# Design review: a nanobody against ribosomal protein uL29

A phenylalanine stood out as the only aromatic residue in a helical patch made largely of charged and aliphatic side chains. The patch belonged to the target, large ribosomal subunit protein uL29 from Clostridium perfringens, and the binder was a 126-residue nanobody. All structures and binding outcomes described here were predicted by computation, and none was measured at the bench.

Target sequence: MKARELKELRTSNPQDLIKKLGDLKAELFNLRFQLATGQLENPMRIREVKKSIAQIKTIIREEELKIEQ

Starting nanobody: EVQLVESGGGLVQPGGSLRLSCAASGRTYRIDSMAWYRQAPGKGRELVAGIWINGSANYADSVKGRFTISRDNAKNTLYLQMNSLRPEDTAVYYCVAKSWSNDDDGFYNENAFAYWGQGTLVTVSS

Modelled complex:
Amino acid sequence: MKARELKELRTSNPQDLIKKLGDLKAELFNLRFQLATGQLENPMRIREVKKSIAQIKTIIREEELKIEQ
Amino acid sequence: EVQLVESGGGLVQPGGSLRLSCAASGRTYRIDSMAWYRQAPGKGRELVAGIWINGSANYADSVKGRFTISRDNAKNTLYLQMNSLRPEDTAVYYCVAKSWSNDDDGFYNENAFAYWGQGTLVTVSS
Repeated sequence: MKARELKELRTSNPQDLIKKLGDLKAELFNLRFQLATGQLENPMRIREVKKSIAQIKTIIREEELKIEQ
Repeated sequence: EVQLVESGGGLVQPGGSLRLSCAASGRTYRIDSMAWYRQAPGKGRELVAGIWINGSANYADSVKGRFTISRDNAKNTLYLQMNSLRPEDTAVYYCVAKSWSNDDDGFYNENAFAYWGQGTLVTVSS
């Protein structure tokens, strides 16, 4: 995920973060299907989406830890 | 935590229709993907259909064109419209959901679903 987008996401509410996460997971599923069928033109996109998923999960996990304290 | 309660099951004739509903309650903000699984007597559980939070859906081949999965995120409710029902659709139908924290991006790994309803029985018989 680009630095500008990540900065914006850190100011987002939890519901928007979870929605963005879900959108990326749906994209990742489709990209994996495209790869399996030989239709994927840019394999780097899979890596980018996985990175973005991990970044968003870290932000959400940090917010949950603050609540649990 | 998260609780899922199915409704809408029952007895129906072949060729008939039913609409299943699943109400989610508790910490519903944790819910990511949802799906319907089913288990026929003496058989294992199998995916029927899954839906991502953005509304995109995926279907098992055996139900494509006959079943429609949908969700209303504002009401935290999952639906399954079942048309052209066949005797082989007879099963207990389970509403299932994944937490946002789960790494699985699909629907076919039943162990990825943290939340399971009690099930609702659908019987398709003359």

Residues are numbered sequentially along each chain, with no antibody numbering scheme. Each variant carried one change, chosen by a script and made on the baseline, meaning the best design up to that point.

## CDR3 positions 100, 101 and 105

Within the binder, the p.Asp105Gln change did not appreciably alter predicted affinity for the target. It replaced a negative charge in CDR3, the third binding loop, with a longer, neutral amide. Neither design could be placed reliably on the target, so there were no contacts to compare, and the starting design remained the baseline.

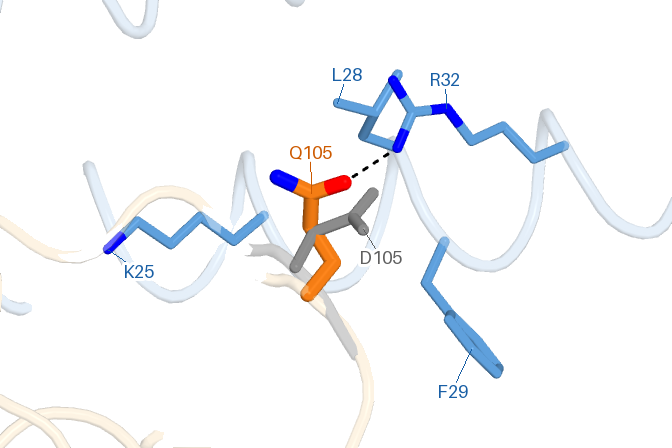
The p.Asp105Gln change, with the old side chain in gray, the new one in orange, and target Lys25, Leu28, Phe29 and Arg32 in blue. The close-ups each come from a single predicted structure, whose polar contacts are dashed; some don't hold up in repeat predictions, and the text doesn't count them.

Judged against the baseline, the p.Trp100Val variant's modelled hold on the target was looser. A large aromatic side chain in CDR3 became a small, branched one. With no dependable binding geometry before or after, contacts could not explain the loss, and Trp100 stayed.

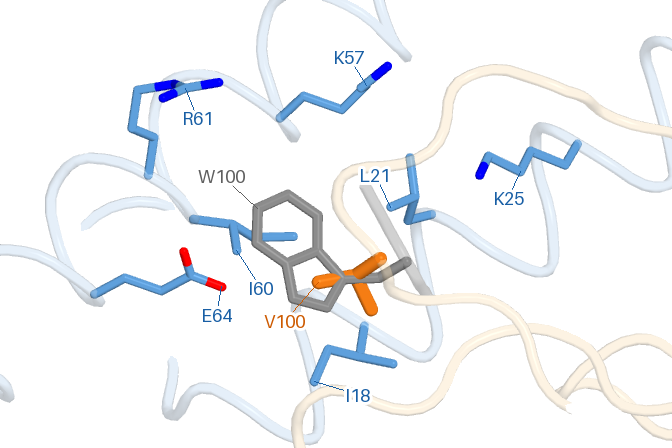
The p.Trp100Val change, with target Ile18, Leu21, Lys25, Lys57, Ile60, Arg61 and Glu64.

Next to the baseline, the p.Asp105Val variant was predicted to bind the target better. The binder now took up a defined position, with Val105 resting against target Lys25, Leu28 and Phe29. Since glutamine had also removed the charge without helping, the gain probably came from fitting a compact, nonpolar group against the leucine, the aromatic ring and the lysine's hydrocarbon stem. This variant became the baseline.

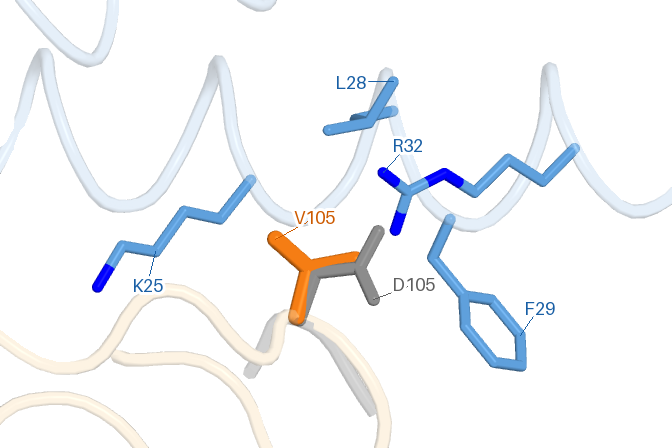
The p.Asp105Val change, with target Lys25, Leu28, Phe29 and Arg32.

Introduced into the binder, p.Ser101Trp gave a computed affinity that was essentially conserved. Ser101 had formed a backbone hydrogen bond with target Lys57. Tryptophan kept it, lay against target Ile60, Arg61 and Glu64, and hydrogen-bonded to that glutamate. Binder Arg30 and Ile53 also gained packing against target Glu64 and Ile18, respectively. The added contacts brought no clear benefit, and serine was retained.

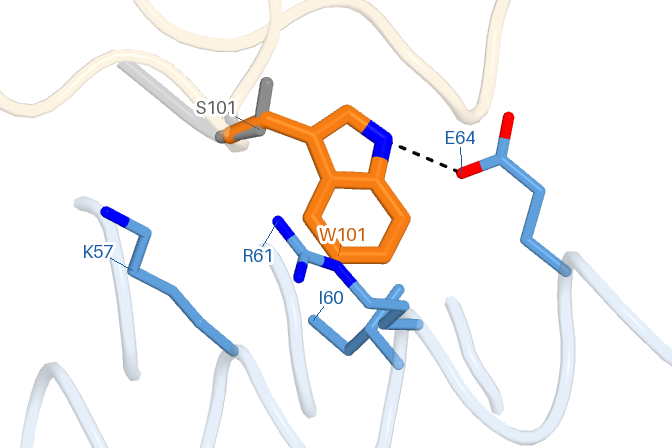
The p.Ser101Trp change, with target Lys57, Ile60, Arg61 and Glu64.

## The tryptophans of CDR2 and CDR3

For the p.Trp52Leu variant, predicted binding was on par with that of the baseline. In CDR2, Trp52 had covered target Lys25, Ala26 and Phe29, whereas leucine found no lasting partner and the binder shifted. Binder Arg27 and Tyr29 reached target Glu68, and Tyr29 also met target Pro14. Meanwhile, binder Arg30, Trp100 and Ser101 lost their respective links to target Glu68, Leu21 and Lys57. Gains and losses may have cancelled, and the change was not kept.

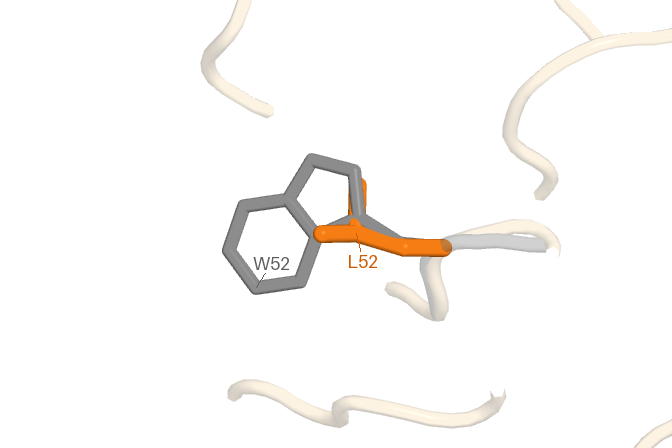
The p.Trp52Leu change, with the old binder laid onto the new pose and no target residue near enough to draw.

The prediction for p.Trp100Gln placed it below the baseline. Trp100 had nestled among target Ile18, Leu21, Lys57, Ile60 and Arg61, with a backbone hydrogen bond to target Lys25. With glutamine, the binder no longer had a reliable placement. Together with the earlier valine result, this suggested that the position needed a broad, largely nonpolar ring to span the helical surface. Tryptophan stayed.

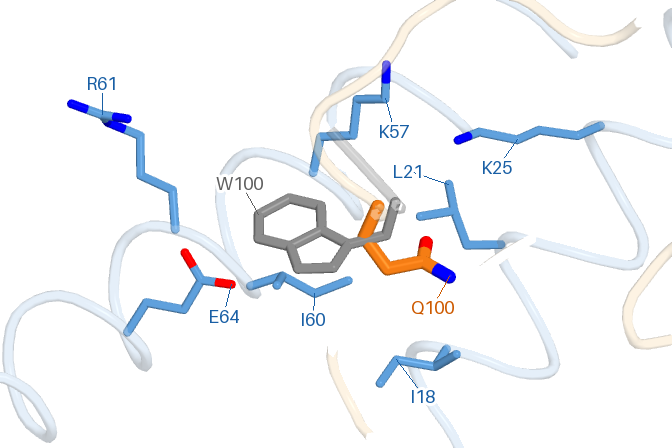
The p.Trp100Gln change, with target Ile18, Leu21, Lys25, Lys57, Ile60, Arg61 and Glu64.

## CDR3 positions 102 and 106

The binder's p.Gly106Phe change decreased its predicted affinity for the target. Gly106 had only grazed target Phe29, and adding a ring there left the complex without a well-defined arrangement. The bulky side chain may have crowded the interface or disturbed the loop beside binder Val105. The change was dropped.

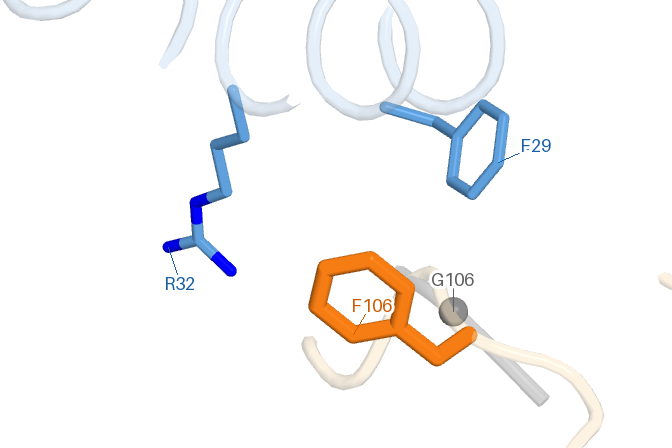
The p.Gly106Phe change, with target Phe29 and Arg32.

Compared with the baseline, the p.Asn102Gly variant's computed hold was neither firmer nor looser. A backbone hydrogen bond to target Lys25 gave way to one with target Lys57. Binder Tyr29 gained a hydrogen bond to target Glu68, and binder Asp32 settled against target Lys25. The asparagine side chain appeared dispensable, but the baseline was unchanged.

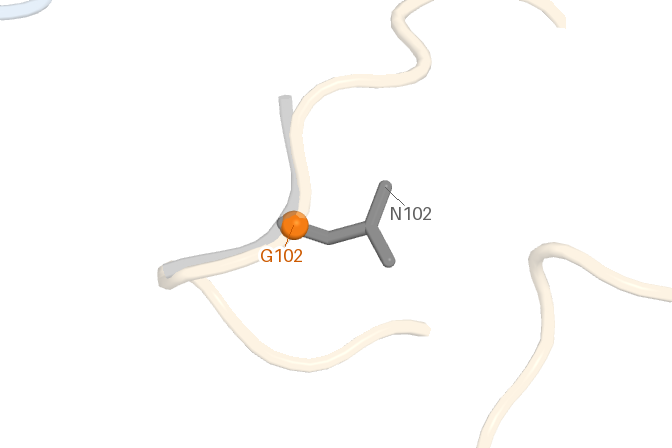
The p.Asn102Gly change, with no target residue near enough to draw.

## CDR1 and CDR2 along the target helices

The p.Arg30Leu variant was predicted to bind about as well as the baseline. In CDR1, Arg30 had formed salt bridges with target Glu64 and Glu68, while leucine merely brushed target Ile18. New packing of binder Tyr29 on target Gln15 and binder Ile53 on target Lys19 may have compensated, or the salt bridges may have been worth little. Arginine was retained.

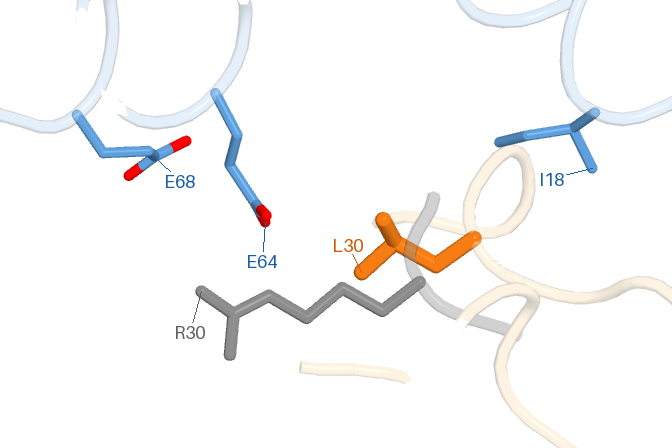
The p.Arg30Leu change, with target Ile18, Glu64 and Glu68.

Once in the binder, p.Trp52Phe gave an improved predicted affinity. Phenylalanine lay against target Lys25, Ala26 and Phe29, just as tryptophan had, so the contacts alone did not explain the gain. The smaller ring may have fitted this part of the helix more comfortably while preserving the packing that leucine had lost. This variant became the baseline, with Val105 carried forward.

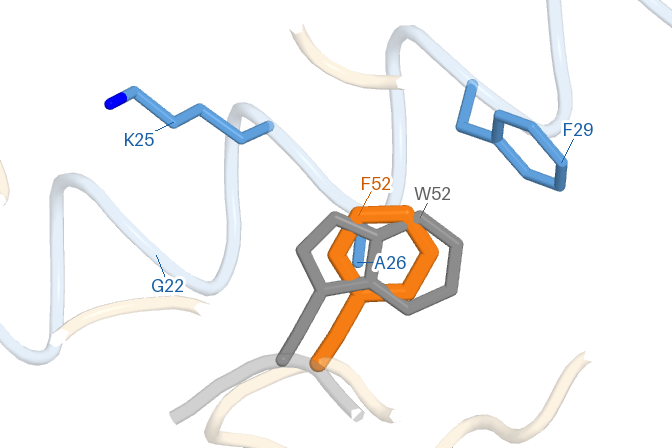
The p.Trp52Phe change, with target Gly22, Lys25, Ala26 and Phe29.

In the case of p.Asn58Tyr, modelled binding was comparable to that of the new baseline. Both side chains at this CDR2 position leaned on target Phe29. The aromatic ring found no additional partner and apparently offered little beyond what the amide supplied, so Asn58 remained.

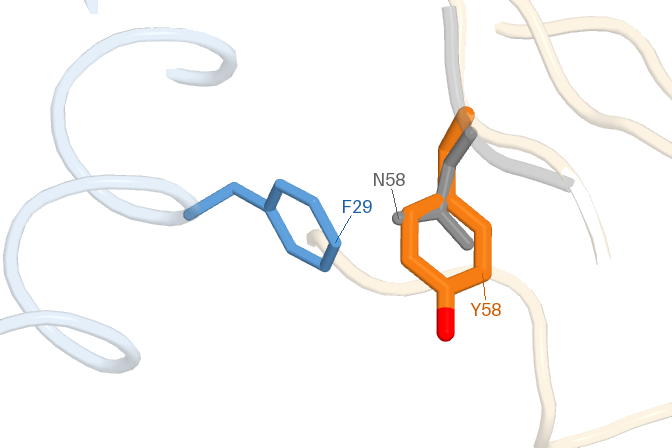
The p.Asn58Tyr change, with target Phe29.

## The rim of the interface

Computation placed p.Tyr29Val level with the baseline. In CDR1, Tyr29 had made only glancing contact with target Ile18 and Glu64, and valine sat just as lightly against target Gln15 and Ile18. Binder Trp100 gained a hydrogen bond to target Glu64, while binder Val105 lost its packing on target Phe29. The change was not carried forward.

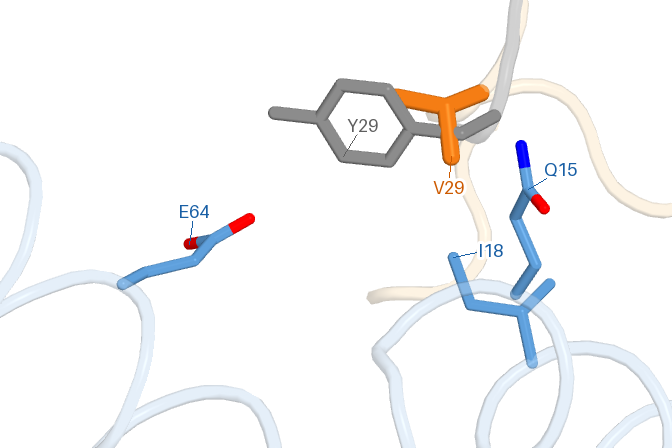
The p.Tyr29Val change, with target Gln15, Ile18 and Glu64.

The p.Gly106Asn change left the binder's expected affinity about where it was. Glycine's faint contact with target Phe29 disappeared, asparagine made no persistent contact of its own, and binder Asp103 gained packing on target Lys57. Glycine was retained but did not seem essential, which made bulk a likelier reason for the earlier loss with phenylalanine.

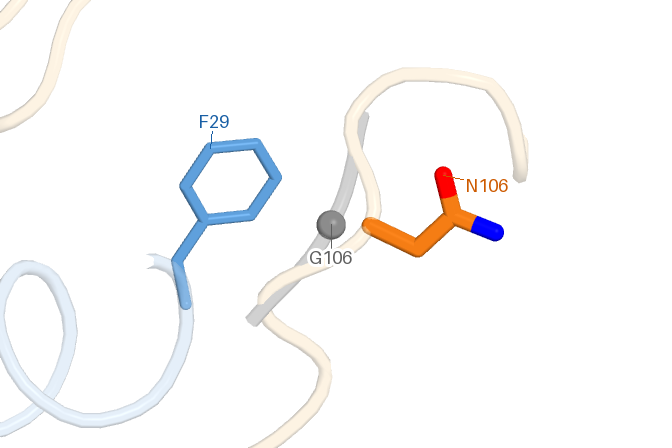
The p.Gly106Asn change, with target Phe29.

Set against the baseline, the p.Arg27Tyr variant's predicted grip was much the same. Arg27 in CDR1 had scarcely reached target Glu68, and tyrosine had no stable contact with the target. Binder Tyr29 gained packing on target Glu64, and binder Trp100 a hydrogen bond to it. Position 27 appeared peripheral, and arginine stayed.

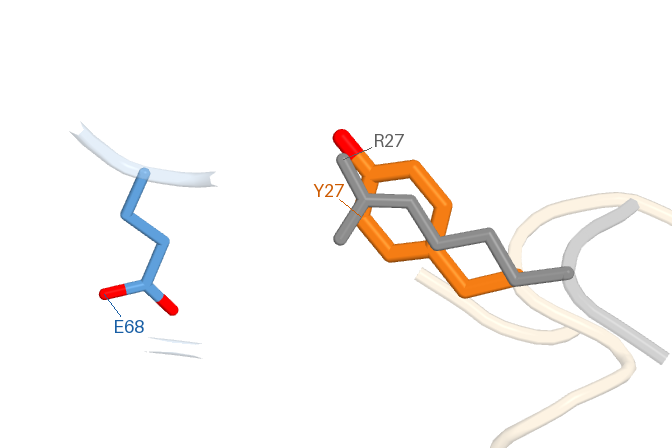
The p.Arg27Tyr change, with target Glu68.

Beside the baseline, the p.Asn58Ser variant was computed to bind worse. Asn58 had rested against target Phe29, but serine lost steady contact with the target. New packing of binder Arg27 on target Glu68, and of binder Tyr29 on target Pro14 and Glu64, did not make up the difference. Because asparagine and tyrosine both reached the ring and fared alike, serine was probably too short. The change was rejected.

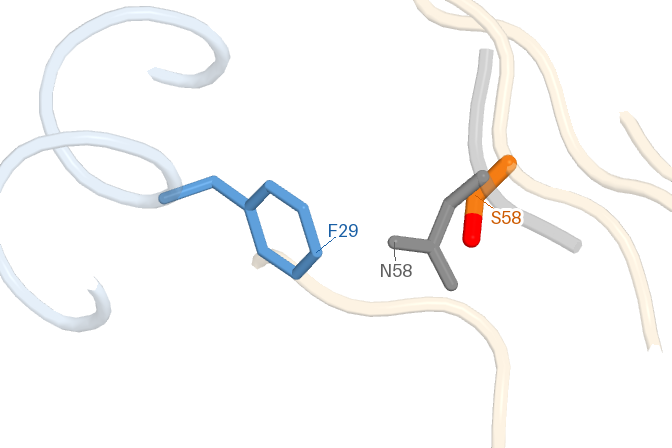
The p.Asn58Ser change, with target Phe29.

## CDR1 near target Ile18

Placed in the binder, p.Tyr29Phe gave a slightly improved predicted affinity. The binder's new phenylalanine skimmed target Ile18 and Glu64 as the tyrosine had, so the contacts offered no clear explanation. Shedding a hydroxyl near the nonpolar isoleucine may have helped a little. This variant became the baseline.

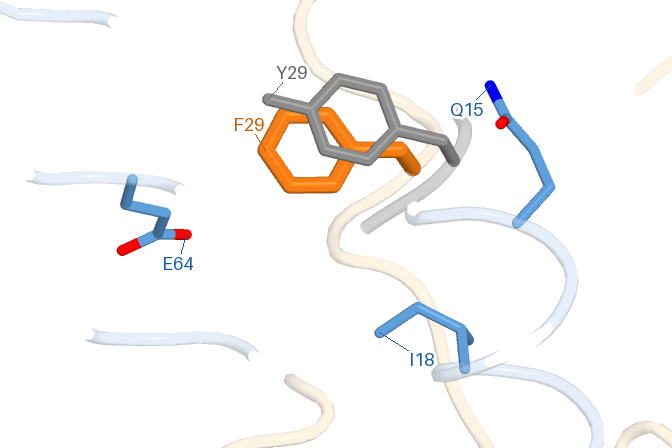
The binder's p.Tyr29Phe change, with target Gln15, Ile18 and Glu64.

For p.Asp32Glu, modelled binding was stronger than that of the baseline. Asp32 had formed a salt bridge with target Lys25, whereas glutamate lay along target Ile18, Gly22 and Lys25. Binder Asn54 also gained a hydrogen bond to target Asp23. Since the charge was unchanged, the extra methylene probably helped by reaching into the space over the target's glycine. The change was kept.

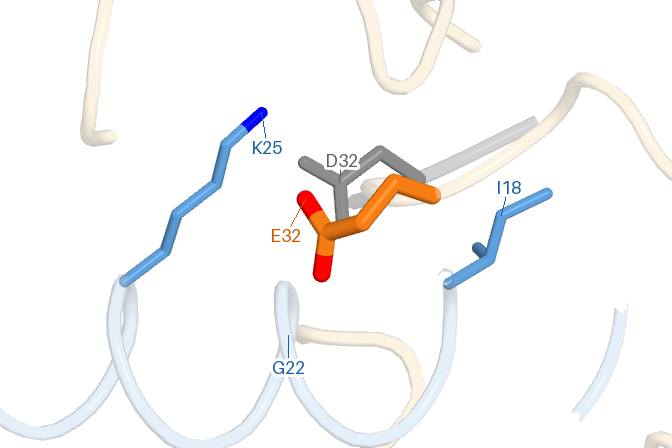
The p.Asp32Glu change, with target Ile18, Gly22 and Lys25.

## The interface as a whole

The best design combined p.Asp105Val, p.Trp52Phe, p.Tyr29Phe and p.Asp32Glu. It was predicted to bind far better than the starting nanobody, although its interface was modelled with only moderate confidence.

Final nanobody: EVQLVESGGGLVQPGGSLRLSCAASGRTFRIESMAWYRQAPGKGRELVAGIFINGSANYADSVKGRFTISRDNAKNTLYLQMNSLRPEDTAVYYCVAKSWSNDDVGFYNENAFAYWGQGTLVTVSS

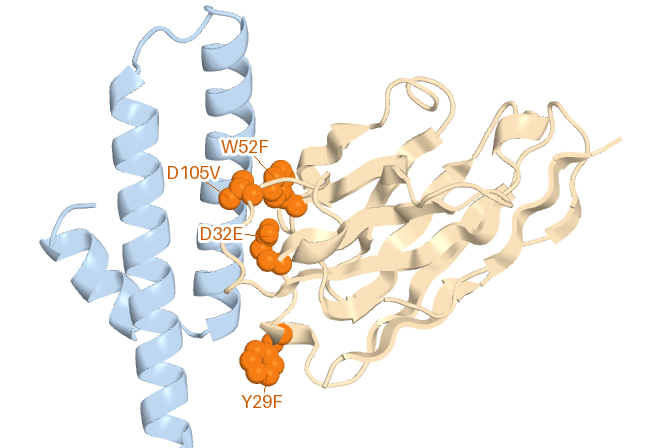
The whole final complex, with the target in pale blue, the binder in pale orange, and the side chains that differ from the start as orange spheres.

The predictions favored a binder that made close, largely nonpolar contact with two neighbouring areas. One, formed by target Ile18, Leu21, Lys57, Ile60 and Arg61, preferred tryptophan at binder position 100. The other, around target Lys25 and Phe29, preferred a compact hydrophobic residue at binder position 105, phenylalanine at 52, and a side chain at 58 long enough to reach the target's ring. Between them, glutamate at binder position 32 did better than the shorter aspartate, and at the rim phenylalanine had a slight edge at binder position 29.

Polar contacts surrounded this core. Binder residues 100 to 102 made backbone hydrogen bonds with target Lys25 and Lys57, binder Asn54 bonded to target Asp23, and binder Arg30 and Asp103 formed salt bridges with target Glu64 and Lys57, respectively. Their individual value was less clear, and Arg30 could be replaced at no evident cost.

The predictions argued against valine or glutamine at binder position 100, aspartate or glutamine at 105, serine at 58, and a bulky ring at 106. Extra aromatic rings at 27, 58 and 101 brought no clear gain, so the favored side chains were those whose size suited the local surface, with little reward for bulk alone.